# Editing an antibody Fv against a bacterial HPt domain-containing protein

Target, a bacterial HPt domain-containing protein: MLNWDYLNEISGGDSEFIAELLNDFLNSAPALLAQIEQAIARDDAAALTRAAHTLKGSARSIGAESLAEYALALEQLGKSGQLANAPEAWQSLSEQWTQLQRYLDAHLQRNAA

Starting Fv, with heavy (H:) and light (L:) chains each numbered sequentially: VH: QITLKESGPTLVKPTQTLTLTCSFSGFSSSTTGDGFGWIRQPPGKALEWLALIDWNDNKGHTTSLKTRLTISKDTSKNQVVLTMTNMDPVDTATYYCARDDLTSRGSIIPFGIWGQGTTVTVSS VL: ELVLTQPPSVSAAPGQKVTISCSGSSSYLRVHEVSWYQQLPGTAPKLLIYDDNKRPSGIPDRFSGSKSGTSATLGITGLQTGDEADYYCGTEDALRLAYVFGGGTELTVL

Modelled complex:
């Protein structure tokens, strides 16, 4: 789910620093996902591009390479204006997010609340 | 063509609050959806990013100045406003407003458009 | 906290090539895009390169960008006296809604 070589390199192996990064991501990602969904529903290519770009950068910052690839796909659809394909790409991103969220919750020993 | 113009006082006293306004104009269609930032440069020194506000009104501030900085956007006035409290002589700098740019294909260019800057002197 | 390191100065003769490096405090730049800015004396910065290696309209192709490992590089070929400026790299910290500039590099054309 995460590139641990990357995380260990940027943190120097500091587990408290890594936990801070992962918690920051868990706190910010739901809003970005909601913004992507709203942009698709409103056929707003510019808003889709911006929200997907930010989610991509945030996912890369914690080594979530697979999620970043799904966010990149949505960013590219926004750039090209091809929003007809965006609902399917959104579903794929949302499924990947759900898996990552469960992984992070388990790693950080967080409850679902 | 979008242009940015910084305005505000050129001289402030220590402890005062600085308010800078970035006015943007020159675009025939939507100017919303882009991110703005404030960057400063003390005389002879490097650029220092201060704050940004994105298209969705989310805000970021440089950690060392977070408690002193406020950034806001008023799209009805085409303005972005920076407020910095408790000014000190070390805050003497040129202050720049900058905006993300977009390519014709919608790619985002971080701080692709800059204002000319405004010099603020903080003097006792 | 993310820090971008640049050499304080570089120099070369007119017509030559110069490179300016930008390195992160860790492997951050491996997966994050780098932009480059030119600041001519007494002027505001101007974007030269975005997305590691892309030039906006109006930037001549003698300016180039590349990235390998933890380091990004701005290349300038056919050096002209008008290229004397400070050059900054920059990158987003999207997780923290922040931006980071390098310390800047003063280019002198001898």
């Amino acid at each position: 789910m995460l590139n641990w070589d990357y995380l260990n390199e940027i943190s120097g192996g500091d587990s408290e620093f890594i936990a801070e990064l992962l918690n920051d991501f868990l706190n910010s990602a739901p809003a970005l996902l909601a913004q992507i969904e709203q942009a698709i529903a409103r056929d707003d290519a510019a808003a889709l591009t911006r929200a997907a770009h930010t989610l991509k950068g945030s996912a890369r910052s914690i080594g979530a390479e697979s999620l970043a690839e799904y966010a990149l796909a949505l960013e590219q659809l926004g750039k090209s204006g091809q929003l007809a394909n965006a609902p399917e790409a959104w579903q794929s991103l949302s499924e990947q997010w759900t898996q990552l969220q469960r992984y992070l919750d388990a790693h950080l020993q967080r409850n679902a609340a | 063509q979008i242009t940015l113009k910084e305005s505000g006082p050129t001289l402030v006293k220590p402890t005062q609050t600085l308010t800078l306004t970035c006015s943007f104009s020159g675009f025939s269609s939507s100017t919303t959806g882009d991110g703005f930032g404030w960057i400063r440069q003390p005389p002879g020194k490097a650029l220092e990013w201060l704050a940004l506000i994105d298209w969705n009104d989310n805000k970021g501030h440089t950690t060392s100045l977070k408690t002193r900085l406020t950034i806001s956007k008023d799209t009805s006035k085409n303005q972005v406003v920076l407020t910095m409290t408790n000014m000190d002589p070390v805050d003497t700098a040129t202050y720049y407003c900058a905006r993300d740019d977009l390519t014709s294909r919608g790619s985002i260019i971080p701080f692709g458009i800059w204002g000319q800057g405004t010099t603020v002197t903080v003097s006792s | 906290e993310l820090v971008l390191t640049q050499p304080p100065s570089v120099s070369a003769a007119p017509g030559q090539k110069v490179t300016i490096s930008c390195s992160g405090s860790s492997s951050y730049l491996r997966v994050h895009e780098v932009s480059w800015y030119q600041q001519l004396p007494g002027t505001a910065p101007k974007l030269l390169i975005y997305d590691d290696n892309k030039r906006p309209s109006g930037i001549p192709d003698r300016f180039s960008g590349s990235k390998s490992g933890t380091s990004a590089t701005l290349g300038i070929t056919g050096l002209q006296t008008g290229d004397e400026a400070d050059y900054y790299c920059g990158t987003e910290d999207a997780l923290r809604l922040a931006y980071v500039f390098g310390g800047g590099t003063e280019l002198t054309v001898l």

All structures and binding effects described here come from computational prediction, not from measurement.

1. H:Ser30, in CDR-H1, has no lasting contact with the target. What does H:S30F do? Result: The modelled interaction gets stronger, and the edit is kept. The phenylalanine makes no lasting contact either, and H:Trp55 loses its touch on target Ala51, so the contacts do not explain the gain.

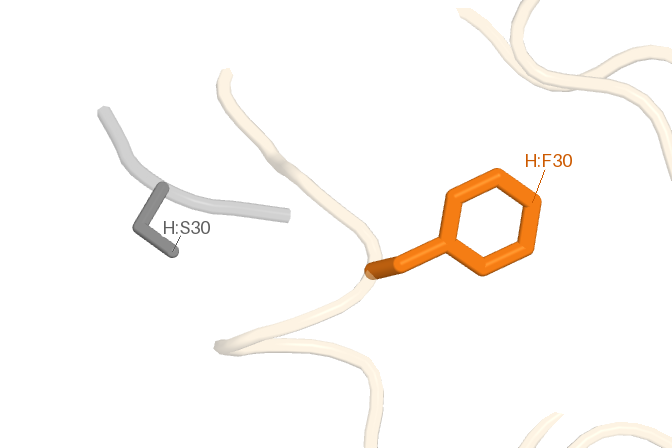
H:S30F, with the old binder laid onto the new pose and no target residue in range; close-ups show old side chains gray, new ones orange and target residues blue. Dashes in these pictures mark polar contacts in a single prediction; some don't hold up in repeat predictions, and the text doesn't count them.

2. H:Asp100 in CDR-H3 forms a salt bridge with target Arg50, and L:Ser26 in CDR-L1 rests against target Ile10. How does H:D100R/L:S26I fare? Result: It is predicted to diminish binding greatly and is dropped. H:Arg100 puts a positive charge beside target Arg50, while L:Ile26 touches target Glu9. Turning attraction into repulsion is the likely cause, though neither edit is tested alone.

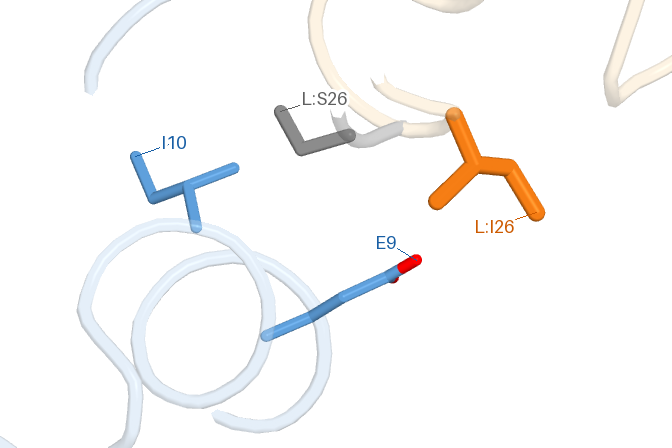
L:S26I with target Glu9 and Ile10.

3. In CDR-H3, H:Leu102 has no stable contact, and H:Gly106 only grazes target Thr49 and Lys79. What follows from H:L102W/H:G106D? Result: The pair is predicted to boost binding, and both edits are carried forward. H:Trp102 lies against target Thr49, and H:Asp106 makes a backbone hydrogen bond with target Lys79. CDR-H2 also gains contacts, H:Trp55 with target Ala46 and H:Asn56 with target Ala47, including a hydrogen bond to its backbone. Added buried surface and hydrogen bonding may both help, but the credit cannot be divided.

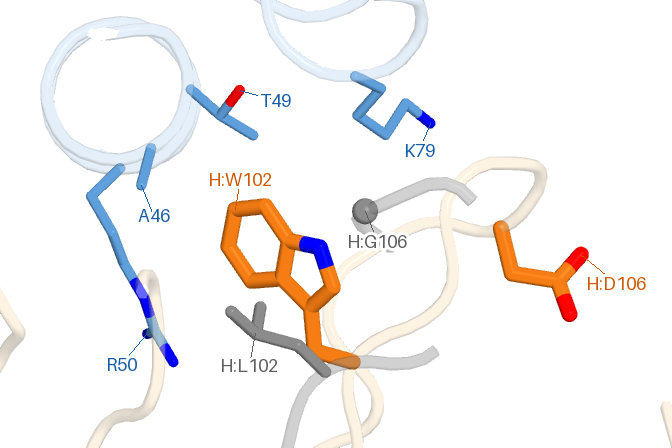
H:L102W/H:G106D with target Ala46, Thr49, Arg50 and Lys79.

4. L:Asp93 sits in CDR-L3 without engaging the target. What is the effect of L:D93H? Result: The modelled interaction gets much weaker, so the aspartate stays. The histidine just brushes target Ser61, the pose shifts, and L:Lys54 approaches the like-charged target Lys79. The CDR-H2 contacts with target Ala46 and Ala47 disappear. The aspartate may help shape a loop whose other residues do the binding.

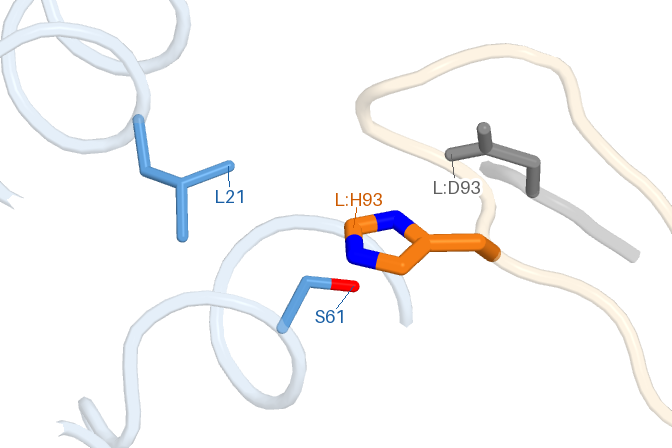
L:D93H with target Leu21 and Ser61.

5. In the best design so far, L:Lys54 of CDR-L2 has no regular target partner. What happens when L:K54E reverses its charge? Result: Predicted binding diminishes sharply, and the edit is discarded. The glutamate finds no partner either. L:Glu33 gains a salt bridge with target Lys56, but CDR-H2 lets go of target Ala46 and Ala47. No direct contact at the edited site accounts for the loss.

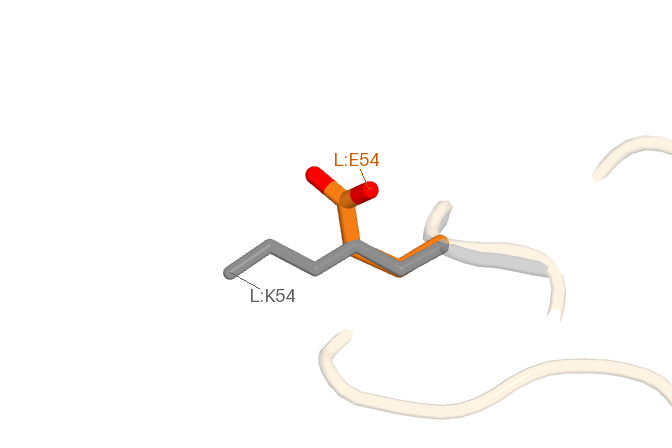
L:K54E, with the old binder laid onto the new pose and no target residue near enough to draw.

6. H:Ser107 in CDR-H3 makes only glancing contact with target Lys79. How does H:S107P compare? Result: The modelled interaction gets weaker, and the serine is retained. Proline sits more fully against target Lys79, while H:Thr32 takes over from CDR-H2 at target Ala46 and Ala47. Proline's constrained backbone may alter the loop in a way that outweighs the closer contact.

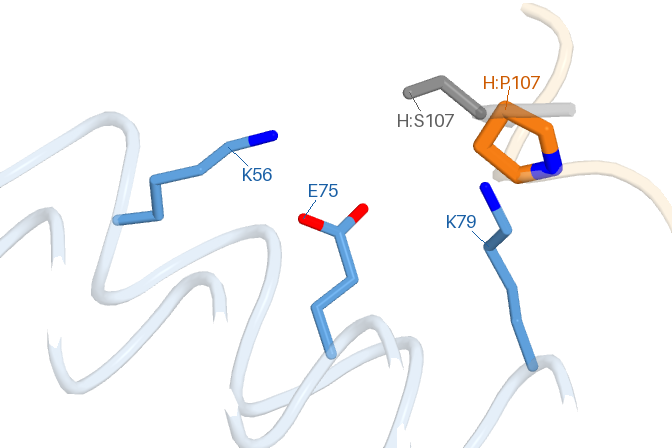
H:S107P with target Lys56, Glu75 and Lys79.

7. Neither H:Phe111 in CDR-H3 nor L:Asp93 holds on to the target. What does H:F111L/L:D93H do? Result: This variant is predicted to diminish binding greatly and is set aside. H:Leu111 stays out of contact, L:His93 skims target Ser61, and CDR-H2 again loses target Ala46 and Ala47. Because L:D93H alone causes a large drop, the leucine's own effect is unclear.

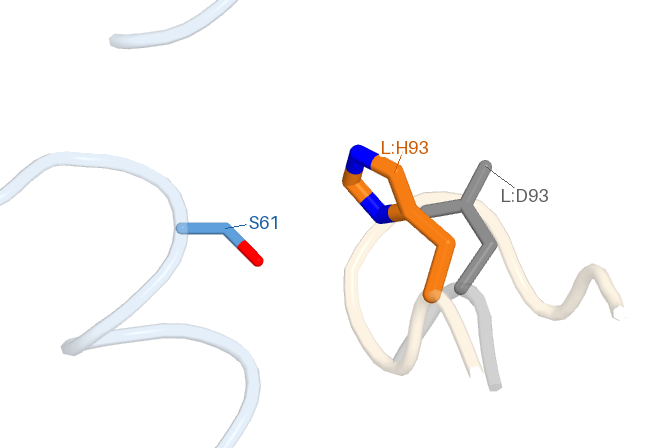
L:D93H with target Ser61.

8. H:Pro110 lies in CDR-H3 with no persistent target contact. What comes of H:P110G? Result: The modelled interaction becomes far weaker, so the proline remains. Glycine adds no contact of its own, and CDR-H2 parts from target Ala46 and Ala47, although some contacts form elsewhere. Exchanging the most constrained residue for the most flexible probably loosens the loop.

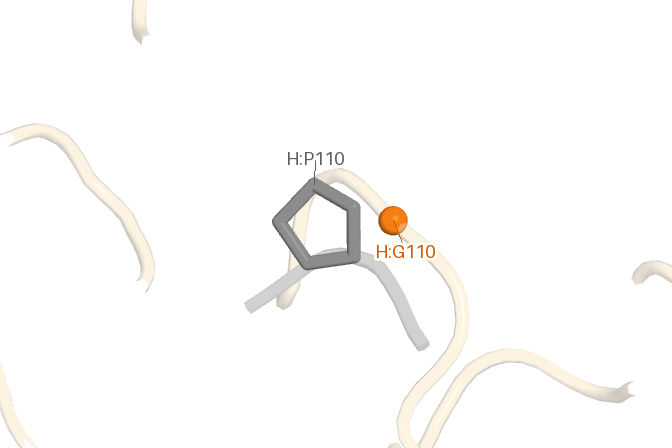
H:P110G, with no target residue near enough to draw.

9. H:Ser29 in CDR-H1 does not consistently reach the target. What does H:S29L change? Result: It is predicted to diminish binding and is not kept. The leucine does not engage the target either. H:Asp54 gains a salt bridge with target Arg50, but the H:Gly33 backbone loses its hydrogen bond to that arginine, and H:Asn56 leaves target Ala47. These mixed changes offer no clear explanation.

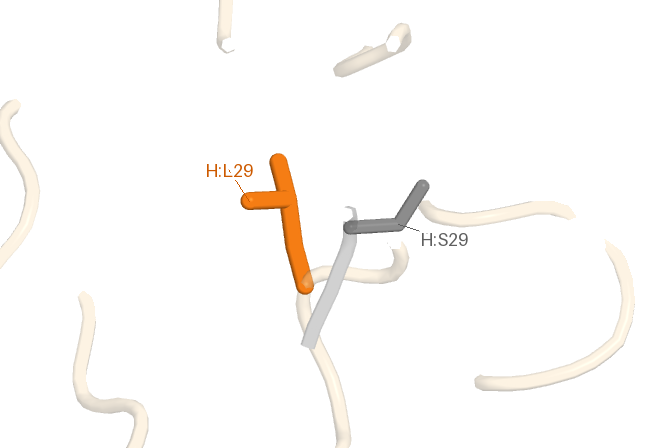
H:S29L, with no target residue in range.

10. H:Gly33 in CDR-H1 hydrogen-bonds through its backbone to target Arg50. What happens with H:G33D? Result: The modelled interaction gets much weaker, and glycine stays. The backbone bond survives, but the aspartate forms no salt bridge, and the CDR-H2 contacts with target Ala46 and Ala47 are lost. This position may need glycine's small size or backbone freedom more than a complementary charge.

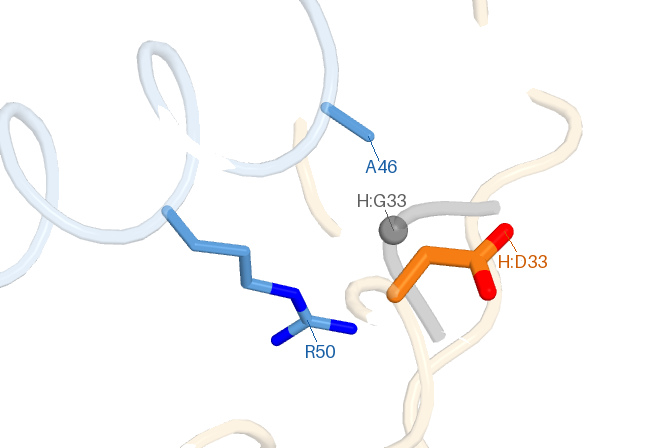
H:G33D with target Ala46 and Arg50.

11. L:Asp93 and L:Tyr99, both in CDR-L3, lack stable target contacts. How does L:D93H/L:Y99H fare? Result: A large loss of binding is predicted, and both edits are dropped. L:His93 grazes target Ser61, and L:His99 finds no partner. The pose shifts, and hydrogen bonds to target Arg50 and Ala47 are lost. L:D93H could be enough to explain the decline.

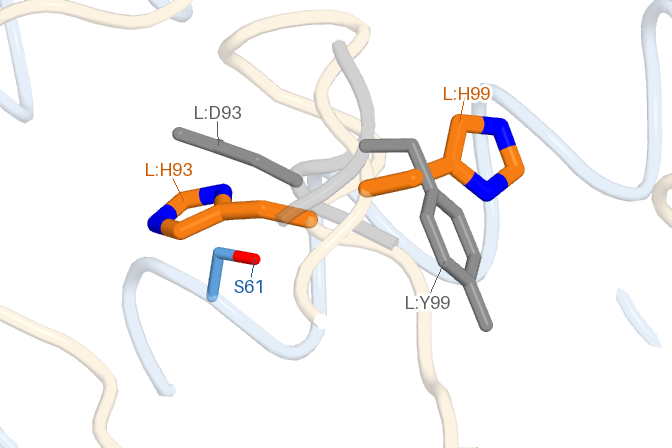
L:D93H/L:Y99H with target Ser61.

12. L:Ala98 in CDR-L3, like L:Asp93, has no lasting target partner. What is the effect of L:D93H/L:A98I? Result: The modelled interaction is far weaker, and the variant is discarded. The isoleucine adds no contact, and the histidine brushes target Ser61. L:Ala94 loses its backbone hydrogen bond with target Ser58, and L:His32 comes off target Arg60. This fits a role for L:Asp93 in positioning its neighbors.

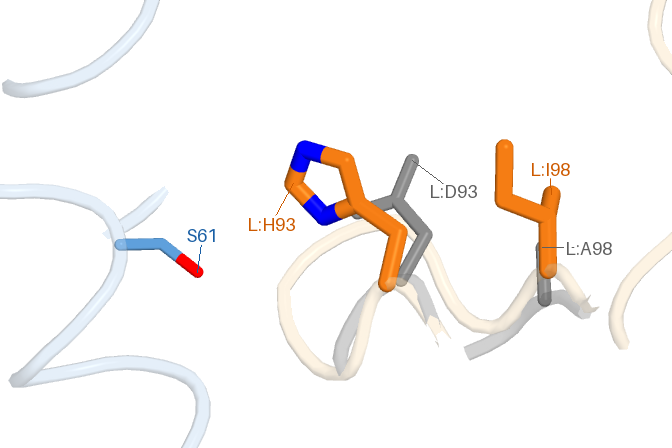
L:D93H/L:A98I with target Ser61.

13. H:Ser107 still only skims target Lys79. What does H:S107D do? Result: It is predicted to diminish binding greatly and is rejected. The aspartate does form a salt bridge with target Lys79, yet CDR-H2 loses target Ala46 and Ala47. The ion pair may not repay the cost of desolvation, or of placing another negative charge beside H:Asp106.

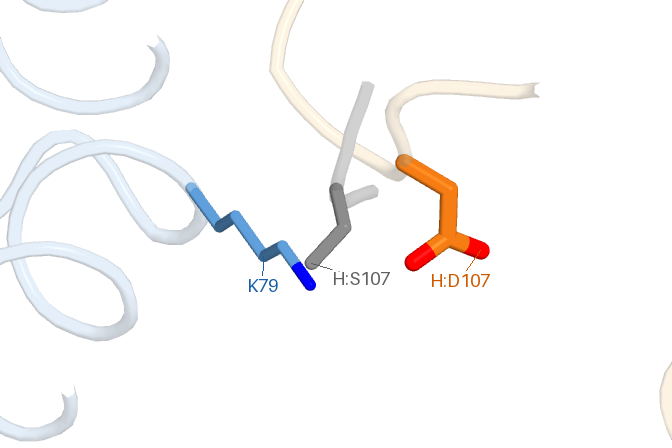
H:S107D with target Lys79, the old binder laid onto the new pose.

14. In CDR-H2, H:Trp55 covers target Ala46 and Ala47, while H:Asn56 touches target Gln35 and Ala47 and hydrogen-bonds to the latter's backbone. H:Ser107 grazes target Lys79, and L:Ser27 in CDR-L1 meets target Glu9. What follows from H:W55M/H:N56E/H:S107F/L:S27R? Result: The modelled interaction gets stronger, making this the best design so far. H:Met55 has no lasting contact, but H:Glu56 keeps target Gln35 and forms a salt bridge with target Arg42. H:Phe107 leans on target Lys79, and L:Arg27 on target Ile10. H:Thr32, H:Asp54 and L:Ser26 gain polar links to target Asp44, Arg50 and Glu9, respectively, while L:His32 releases target Arg60 and Ser61. Better charge pairing and a ring against the lysine plausibly outweigh the losses, though no edit is isolated.

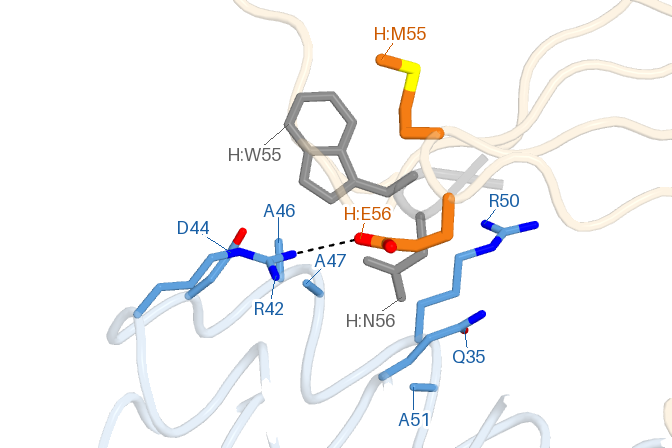
H:W55M/H:N56E with target Gln35, Arg42, Asp44, Ala46, Ala47, Arg50 and Ala51.

15. H:Asn58 in CDR-H2 hydrogen-bonds to target Gln35, and L:Glu33 in CDR-L1 forms a salt bridge with target Lys56. How does H:N58S/L:E33L compare? Result: Predicted binding diminishes greatly, and neither edit is kept. The complex is too uncertain for new contacts to be assigned. Leucine cannot pair with a charge and serine has a shorter reach than asparagine, so either edit could be responsible.

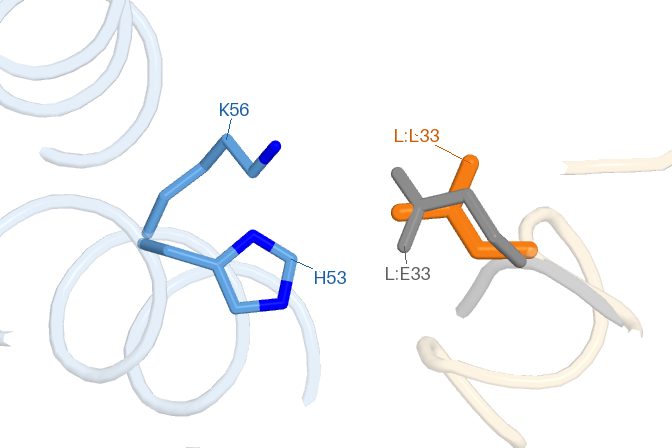
L:E33L with target His53 and Lys56, the variant laid onto the earlier design's pose.

16. H:Gly33 has its backbone bond to target Arg50, and L:Val31 in CDR-L1 nestles among target Tyr6, Arg60 and Ser61. What comes of H:G33M/L:V31F? Result: The modelled interaction gets much weaker, and the variant is dropped. H:Met33 touches target Ala46 instead of bonding to the arginine, which also loses its salt bridge with H:Asp54. L:Phe31 retains only target Tyr6. Both sites may be too tight for added bulk, which agrees with H:G33D, but the phenylalanine is not tested alone.

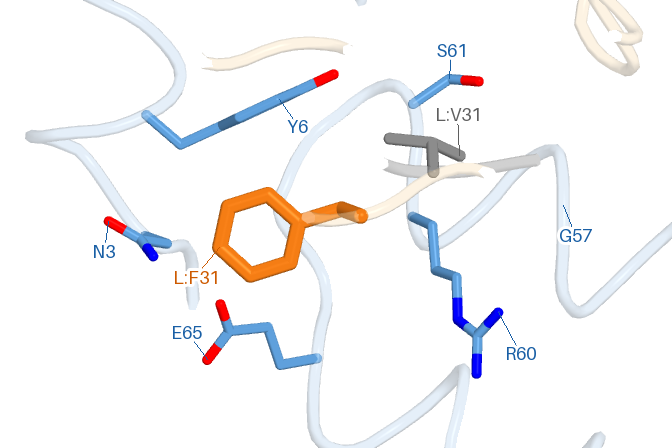
L:V31F with target Asn3, Tyr6, Gly57, Arg60, Ser61 and Glu65.

17. H:Asn58 hydrogen-bonds to target Gln35, while L:Glu92 in CDR-L3 lies against target His53 and hydrogen-bonds to it. What does H:N58Y/L:E92S do? Result: It is predicted to diminish binding sharply and is not adopted. No reliable arrangement of the complex emerges. Disrupting these polar contacts is a plausible cause, but the two edits cannot be judged separately.

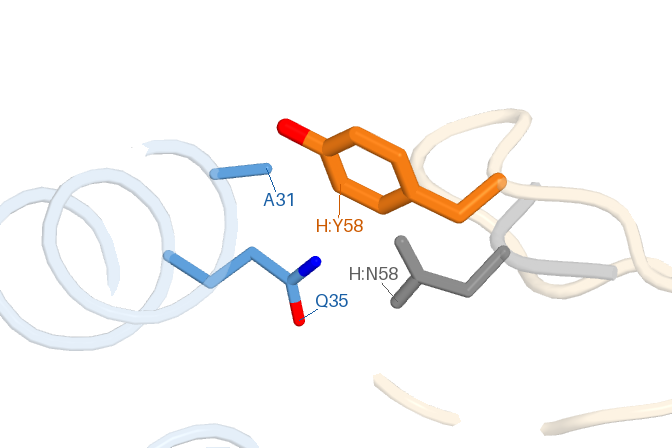
H:N58Y with target Ala31 and Gln35.

The overall best is variant 14, whose modelled interaction is far stronger than that of the starting design and whose interface is predicted with confidence. It carries H:S30F/H:W55M/H:N56E/H:L102W/H:G106D/H:S107F/L:S27R.

Final sequence: VH: QITLKESGPTLVKPTQTLTLTCSFSGFSSFTTGDGFGWIRQPPGKALEWLALIDMEDNKGHTTSLKTRLTISKDTSKNQVVLTMTNMDPVDTATYYCARDDWTSRDFIIPFGIWGQGTTVTVSS VL: ELVLTQPPSVSAAPGQKVTISCSGSSRYLRVHEVSWYQQLPGTAPKLLIYDDNKRPSGIPDRFSGSKSGTSATLGITGLQTGDEADYYCGTEDALRLAYVFGGGTELTVL

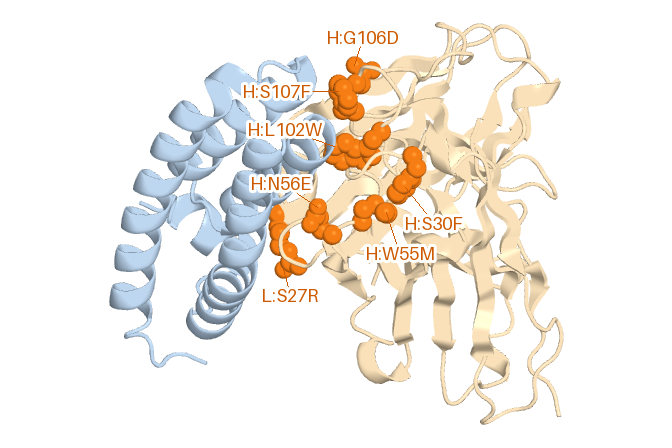
The whole final complex, with the target pale blue, the binder pale orange and side chains that differ from the start as orange spheres.

The predictions favor acidic side chains facing several of this target's basic residues: H:Asp54 and H:Asp100 at target Arg50, H:Glu56 at target Arg42, and L:Glu33 at target Lys56. Arginines meet the acidic patches, L:Arg30 at target Glu9 and L:Arg96 at target Glu20 and Asp24. Polar H:Thr32, H:Asn58 and L:Glu92 supply hydrogen bonds to target Asp44, Gln35 and His53, respectively.

They also favor large nonpolar side chains in CDR-H3, with H:Trp102, H:Phe107 and H:Ile108 together covering target Thr49, Arg50, His53 and Lys79, although both aromatics arrive alongside other edits. The light chain contributes aliphatic residues: L:Val31 by target Tyr6 and Arg60, L:Ala94 over target Thr54 and Gly57, and L:Leu95 against target Leu21 and Phe25.

The models argue against a positive charge beside target Arg50, larger residues in place of H:Gly33, proline or aspartate in place of H:Phe107, and removing established polar partners together. They also favor keeping H:Phe30, H:Ser29, H:Pro110, L:Lys54 and L:Asp93, none of which steadily touches the target. A residue without contacts is not necessarily free to change, and a new salt bridge does not by itself ensure stronger predicted binding.